# Sequence variants of a minibinder against a Pseudomonadota nucleotidyltransferase

The starting design is a 77-residue minibinder that rests its first and third helices, together with nearby loops, against a nucleotidyltransferase family protein from Pseudomonadota. All structures and effects described here come from computation, and none from experiment.

Target sequence: MFASTEELRAAILATEPALFVSRCIIEPIPYAFAGDAELWIDWKTRLAAHLEVDPYEIVLAGSGALGYSLNPHKGFSSFHSDSDIDVCVISLYHFEAAWRYLRQTRSSWLSLPAKTRRSLDFHRKNYVFSGTIATDLILPLLPFGKRWQEGLDDMSVQPPTRGREVKLRIYRDYDALRAYQAEGVKSLRTELLHIAEAEEEIPLQE

Starting design: SLYKPGMTKFERKRVLRWHVAGLFYAFLAQMKAEGHGELTEEHVKKFMDDNNFTDDARHMFTLFFRYIMFDVDPSDQ

Here is the predicted structure of the unmutated complex.
């Protein structure tokens, strides 16, 4: 885990984004668990029972995992008492159930004129195509949504996440999880390299 | 009222989300009944105006529409 924001920044600059995700987000015991492996195993086992997934299909992201936010608008703000718990769930079964719902809902309107469809496509980001579905907003619409919400509410009263919102995102597989998280790391790494290059520029004549 | 005394902010957000999901089903049913061949943000605005949505409900309903219909991931991550 990182001892400072400077150590975190150095790791982002020195490490390929997908490797950073594997090394610093997927593999470690999450920061919120303070190195307590038994607590982490028990916590994810309890959540996994609610979600009907394997405990090894549960990963934390965000500041609960790293101890710092990677959000550029927050300036690497530390994990604090109001920080959410961002859960990644790897499940092909649940991804396909959510994807099937979204496909069926959208397909009832896909008979729209091509001009209208092109206008709608202009704003799309294709995250579902990339193998990930943000469930926080649409959980009530999903066939497993009620059961999953009851599970998330239960985790909000369990240590070490008591009093925290526990939020979910579904990933089709580990490659989709890694790719999604790596895009955030890649954007930040590019920004940090740009700043470093600007600081190294020396005017040739003034 | 939709909220009960003593609710935390995330409990209120959850309750609103489940309520808005029901309104979204009602919106889709109404649009189909009115025979619209396409769904637009103008349709969304009118539905919200006609049903007197609060500001929080308008924001969340708009996110529902954009995500469900356009695959625009919620931007609050």
């Amino acid at each position: 885990m990182f001892a400072s924001t400077e150590e975190l920044r150095a790791a982002i600059l020195a490490t390929e984004p997908a490797l950073f995700v594997s090394r610093c987000i997927i593999e470690p015991i999450p920061y919120a668990f303070a190195g307590d492996a038994e607590l982490w195993i028990d916590w994810k086992t309890r959540l996994a029972a609610h979600l009907e997934v394997d405990p090894y299909e549960i990963v934390l992201a965000g500041s609960g995992a790293l101890g710092y936010s990677l959000n550029p608008h927050k300036g690497f703000s530390s994990f604090h008492s109001d920080s959410d718990i961002d859960v990644c769930v790897i499940s092909l079964y649940h991804f396909e159930a959510a994807w099937r719902y979204l496909r069926q809902t959208r397909s009832s309107w896909l008979s729209l004129p091509a001009k209208t469809r092109r206008s709608l496509d202009f704003h799309r980001k294709n995250y579902v195509f990339s193998g990930t579905i943000a469930t926080d907003l649409i959980l009530p619409l999903l066939p497993f949504g009620k059961r999953w919400q009851e599970g998330l509410d239960d985790m909000s009263v369990q240590p070490p996440t008591r009093g925290r919102e526990v939020k979910l995102r579904i990933y089709r597989d580990y490659d989709a999880l890694r790719a999604y998280q790596a895009e955030g790391v890649k954007s930040l790494r590019t920004e940090l390299l740009h700043i470093a290059e600007a600081e190294e520029e020396i005017p040739l004549q003034e | 009222s939709l909220y009960k005394p003593g609710m935390t902010k995330f409990e209120r957000k959850r309750v609103l989300r489940w309520h808005v999901a029901g309104l979204f089903y009602a919106f889709l049913a109404q649009m189909k009944a009115e025979g619209h061949g396409e769904l637009t943000e103008e349709h969304v605005k009118k539905f919200m105006d006609d049903n007197n949505f609060t500001d929080d409900a308008r924001h969340m309903f708009t996110l529902f529409f954009r995500y469900i219909m356009f695959d625009v991931d919620p931007s609050d991550q």

On binder helix 1, Lys13, Arg14 and Arg17 face the target's acidic Asp136, Asp153 and Glu165. Binder Trp18, Ala21, Tyr25, Phe64 and Ile68 cover a hydrophobic patch formed by target Leu137, Ile138, Pro140 and Leu141. Binder Leu28, Met31, Leu39 and Met69 gather around target Trp109, while Asp71 and Asp73 in the binder's tail pair with target Arg106 and Arg169. Each candidate is compared with its parent, the best design up to that point.

1. F70H is expected to leave affinity about the same. Binder Phe70, on helix 3, lies against target Leu120, whereas histidine finds no lasting partner. The Leu120 contact therefore appears to contribute little. The starting design remains the parent.

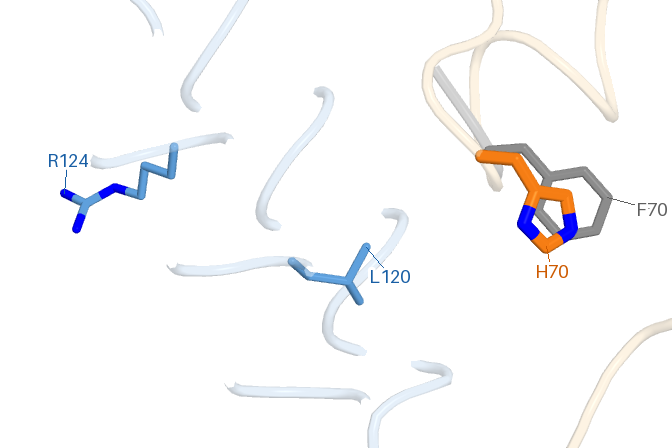
The F70H edit beside target Leu120 and Arg124, with the old side chain in gray, the new one in orange and target residues in blue. These views use one predicted model apiece and draw its polar contacts as dashes; the text counts only contacts that most of the models share.

2. With R17K and D71G, the candidate is expected to be a much stronger binder. Lysine at binder position 17 keeps the hydrogen bonds to target Gln149 and the Asp136 backbone, but the salt bridge moves from target Glu165 to Asp136. In the tail, Gly71 gives up the aspartate's salt bridge to target Arg106 and its packing against target Arg124, and only grazes the surface. Lysine may suit Asp136 better, or glycine may let the tail relax, but their effects are not separated. Both edits are carried forward.

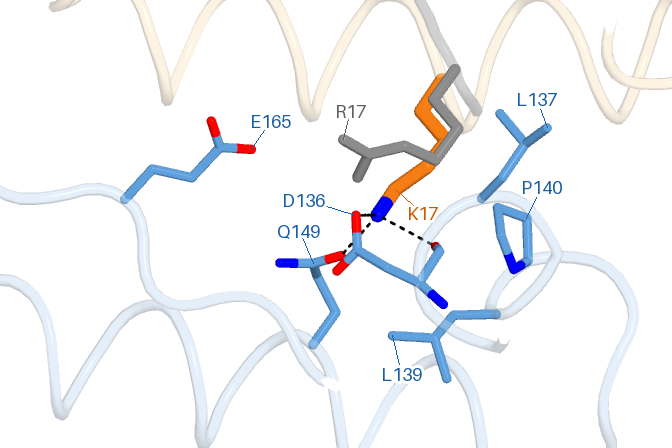
The R17K edit among target Asp136, Leu137, Pro140, Gln149 and Glu165.

3. G37T is expected to reduce affinity. This binder loop position hardly reaches the target, brushing Ser111 as glycine and Trp109 as threonine. The contacts do not explain the decline, and the edit is dropped.

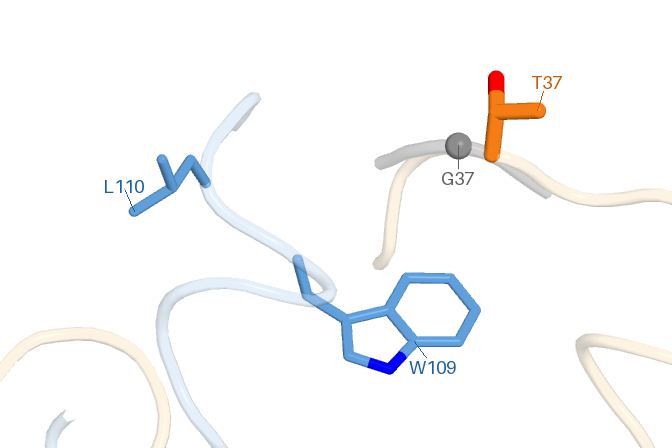
The G37T edit near target Trp109 and Leu110.

4. Together, F10I and Y25Q are expected to enhance affinity. On binder helix 1, Ile10 holds the phenylalanine's place against the target loop from Gly163 to Glu165, though it no longer reaches target Ser156. Binder Gln25 meets target Leu141 as the tyrosine did, and binder Ala21 settles against the same leucine. Neither site seems to need an aromatic ring, although the gain cannot be assigned to either edit. This candidate becomes the parent.

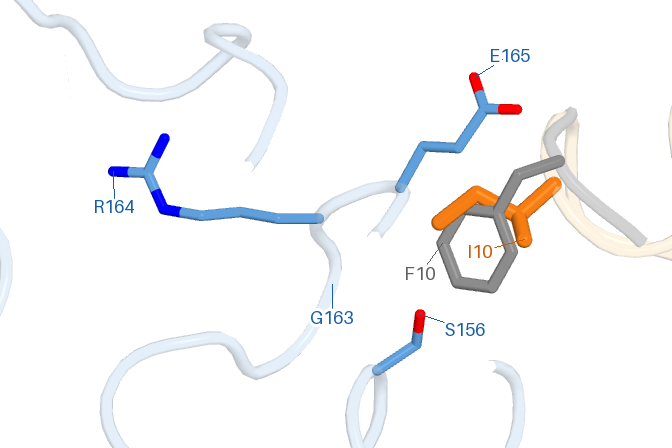
The F10I edit with target Ser156, Gly163, Arg164 and Glu165.

5. The F24Y candidate is expected to be a weaker binder. Either ring at this helix 1 position makes only glancing contact with target Leu141, while binder Ile68 loses its packing against target Thr105. The added hydroxyl may disturb how the binder's helices sit, but the local contacts offer no clear cause. Phenylalanine is retained.

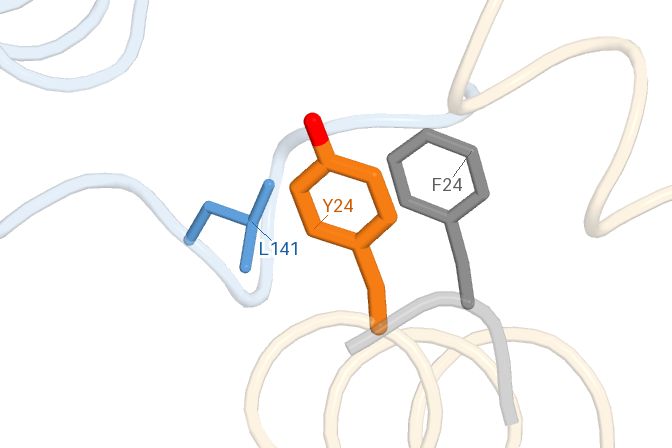
The F24Y edit next to target Leu141.

6. R14H with A21I is expected to reduce affinity sharply. Binder Arg14 lies along target Gln149 and forms a salt bridge with target Asp153, whereas the shorter, mostly neutral histidine scarcely reaches either. Binder Ile21 still contacts target Pro140 and Leu141, but binder Lys17 loses its hold on target Pro140 and Gln149, and binder Trp18 leaves target Gly145. Both the missing charge and crowding by the branched isoleucine could contribute. Neither edit is kept.

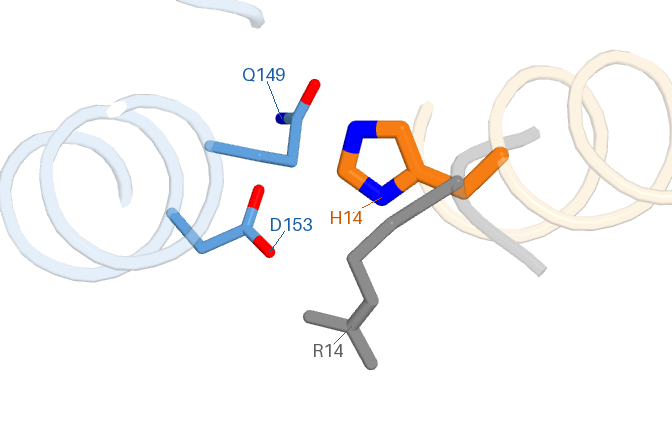
The R14H edit opposite target Gln149 and Asp153.

7. The candidate bearing K13R and G37T is expected to bind about as well as the parent. Binder Arg13 keeps the lysine's salt bridge to target Glu165 and adds one to target Asp136, yet stays close to the like charge of target Lys167. Binder Thr37 only skims the surface. The extra ion pair brings no evident benefit in this combination, and the parent stands.

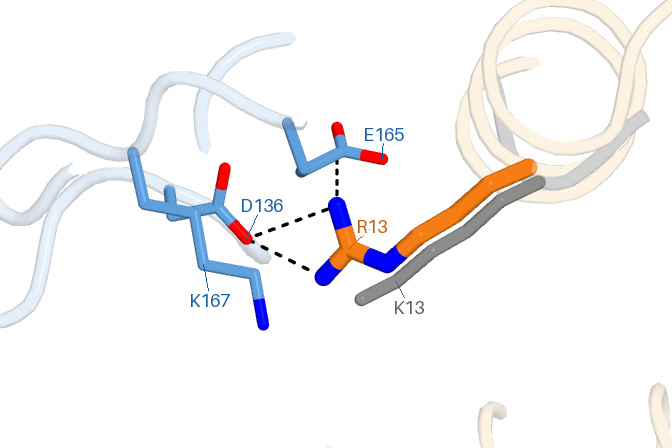
The K13R edit with target Asp136, Glu165 and Lys167.

8. G37T alone, on the current parent, is expected to have little effect on affinity. Where glycine just brushes target Trp109, threonine rests on target Leu110 and forms a hydrogen bond with it, backbone to backbone. Losing glycine's conformational freedom may offset these contacts. The edit is not adopted.

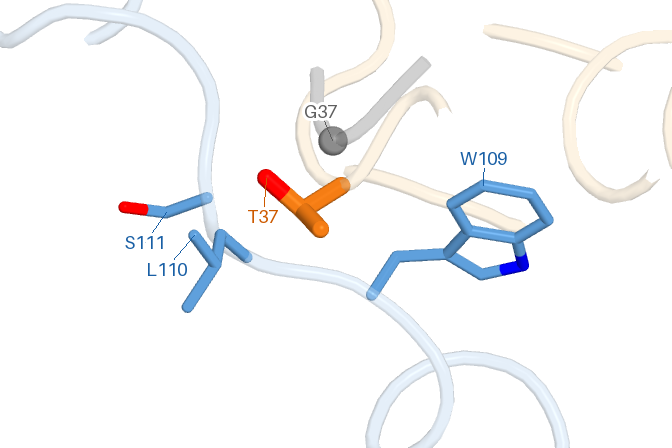
The G37T edit alongside target Trp109, Leu110 and Ser111.

9. F64L is expected to give a stronger binder. Leucine on helix 3 touches the same target residues as phenylalanine: Leu137, Ile138 and Leu141. Binder Leu63 now also reaches target Leu137 and binder Lys13 pairs with target Asp136, although binder Lys17 loses its packing against target Leu137 and Pro140. The smaller aliphatic side chain plausibly lets the helix fit this hydrophobic patch more closely. The edit joins the parent.

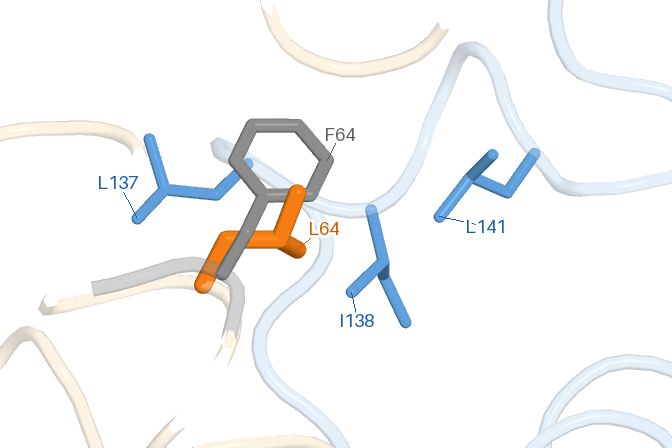
The F64L edit against target Leu137, Ile138 and Leu141.

10. When G37T is applied to this new parent, no appreciable change in affinity is expected. Threonine again replaces glycine's faint contacts with a main-chain hydrogen bond to target Leu110, which seems to bring no net advantage. Glycine stays.

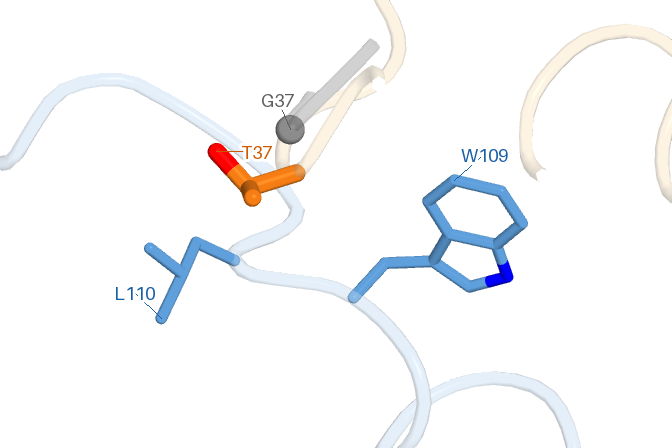
The G37T edit beside target Trp109 and Leu110.

11. K17R combined with M69F is expected to match the parent in affinity. Binder Arg17 returns the salt bridge from target Asp136 to Glu165 and lacks the lysine's hydrogen bond to target Gln149. Binder Phe69 lies against target Arg106 and Trp109 as methionine does, while the backbone hydrogen bond to Arg106 passes to binder Ile68. The tolerance of arginine hints that D71G matters in candidate 2, though M69F could be masking a loss. The parent is unchanged.

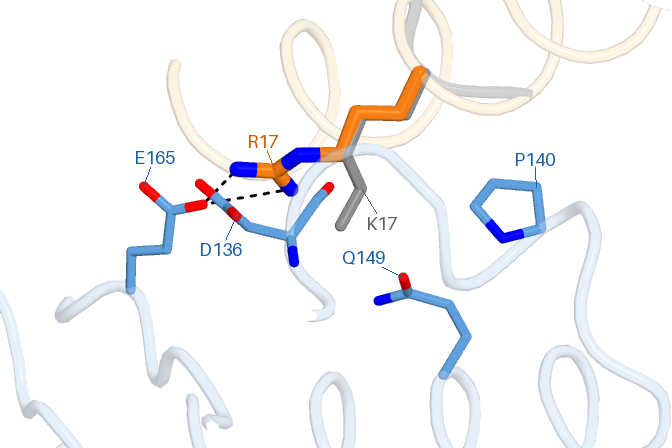
The K17R edit with target Asp136, Pro140, Gln149 and Glu165.

12. K17D and A21W yield a candidate that is expected to be a far weaker binder. Binder Asp17 loses the lysine's bonds to target Asp136 and Gln149 and brings a negative charge to an acidic region. Binder Trp21 keeps alanine's contacts with target Pro140 and Leu141 and extends to target Ile138, and the binder shifts on the target. Charge repulsion and excess bulk are both likely causes. The edits are discarded.

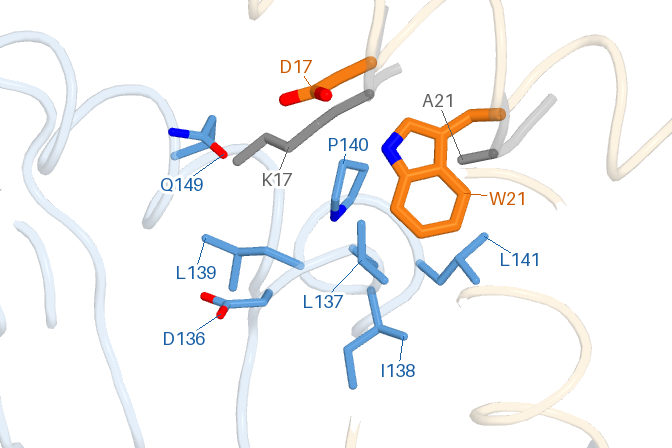
The A21W and K17D edits with target Asp136 through Leu141 and Gln149.

13. With R14I and S75K, affinity is expected to stay roughly level. Binder Ile14 keeps contact with target Gln149 but forfeits the salt bridge to target Asp153. In the tail, Lys75 forms a hydrogen bond to target Tyr180 in place of serine's bond to target Arg169. Either the Asp153 pairing is dispensable, or new contacts, such as binder Ile68 against target Leu102, compensate. Neither edit is carried forward.

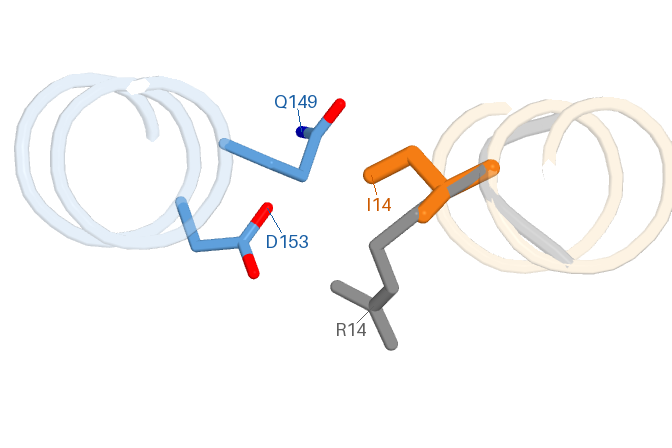
The R14I edit facing target Gln149 and Asp153.

14. E38D is expected to make the binder neither stronger nor weaker. This loop residue keeps its charge and stays at the rim of the interface, grazing target Trp109 as glutamate and target Leu112 as aspartate, so its length probably matters little. The parent is retained.

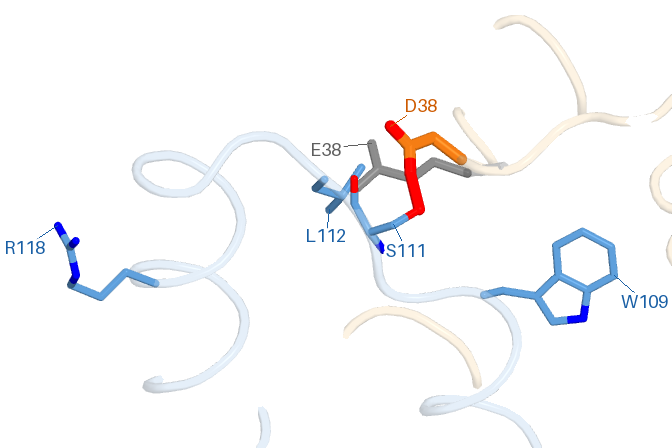
The E38D edit near target Trp109, Ser111, Leu112 and Arg118.

15. The pair R14Y and L28A is expected to reduce affinity. Binder Tyr14 touches target Gln149 but cannot replace the salt bridge to target Asp153. Binder Ala28 still meets target Trp109, with less surface than leucine offers, and binder Met31 loses that ring as binder Phe24 gains it. Since candidate 13 tolerates losing the same salt bridge, thinner packing around Trp109 may be responsible, but neither edit is tested alone. Both are dropped.

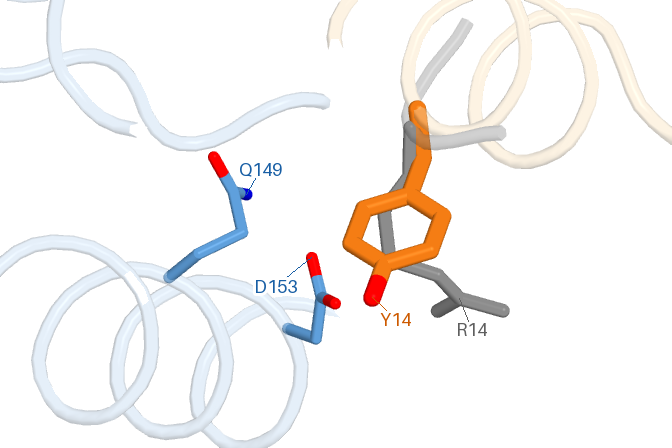
The R14Y edit with target Gln149 and Asp153.

The best design overall is candidate 9, which carries F10I, R17K, Y25Q, F64L and D71G. It is expected to be a much stronger binder than the starting design, and its interface is predicted with confidence.

Final design: SLYKPGMTKIERKRVLKWHVAGLFQAFLAQMKAEGHGELTEEHVKKFMDDNNFTDDARHMFTLLFRYIMFGVDPSDQ

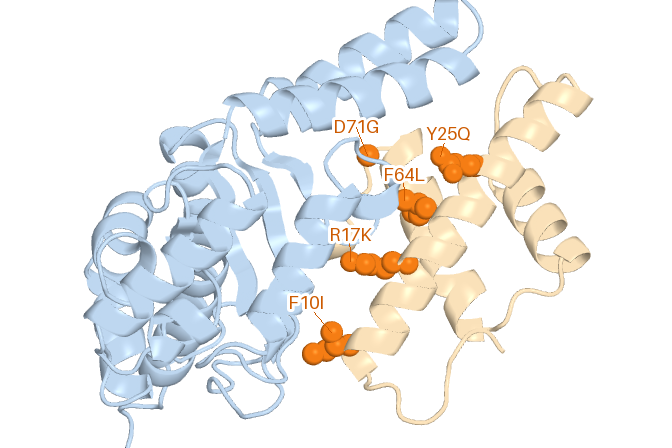
The final complex, with the target in pale blue, the binder in pale orange and the side chains that differ from the start as orange spheres.

The predictions favor a binder that covers the target's Leu137, Ile138, Pro140 and Leu141 with closely fitting nonpolar side chains. Leucine in place of phenylalanine at binder position 64 is the only gain traced to a single edit. Binder Trp18, Leu63, Tyr67, Ile68 and a small Ala21 complete this core, while binder Leu28, Met31, Leu39 and Met69 enclose target Trp109. Isoleucine at binder position 10 and glutamine at 25 are favored as a pair, as are lysine at 17 and glycine at 71.

Opposite the target's Asp136, Asp153 and Glu165, the best-ranked design places positive side chains at binder positions 13, 14 and 17, with some latitude at 14. The predictions disfavor tyrosine at binder position 24 and, on the evidence of paired edits, an acid at 17, bulk at 21 and a truncated side chain at 28. Edits at binder positions 37, 38 and 70 bring no predicted gain in affinity, even where they add a hydrogen bond.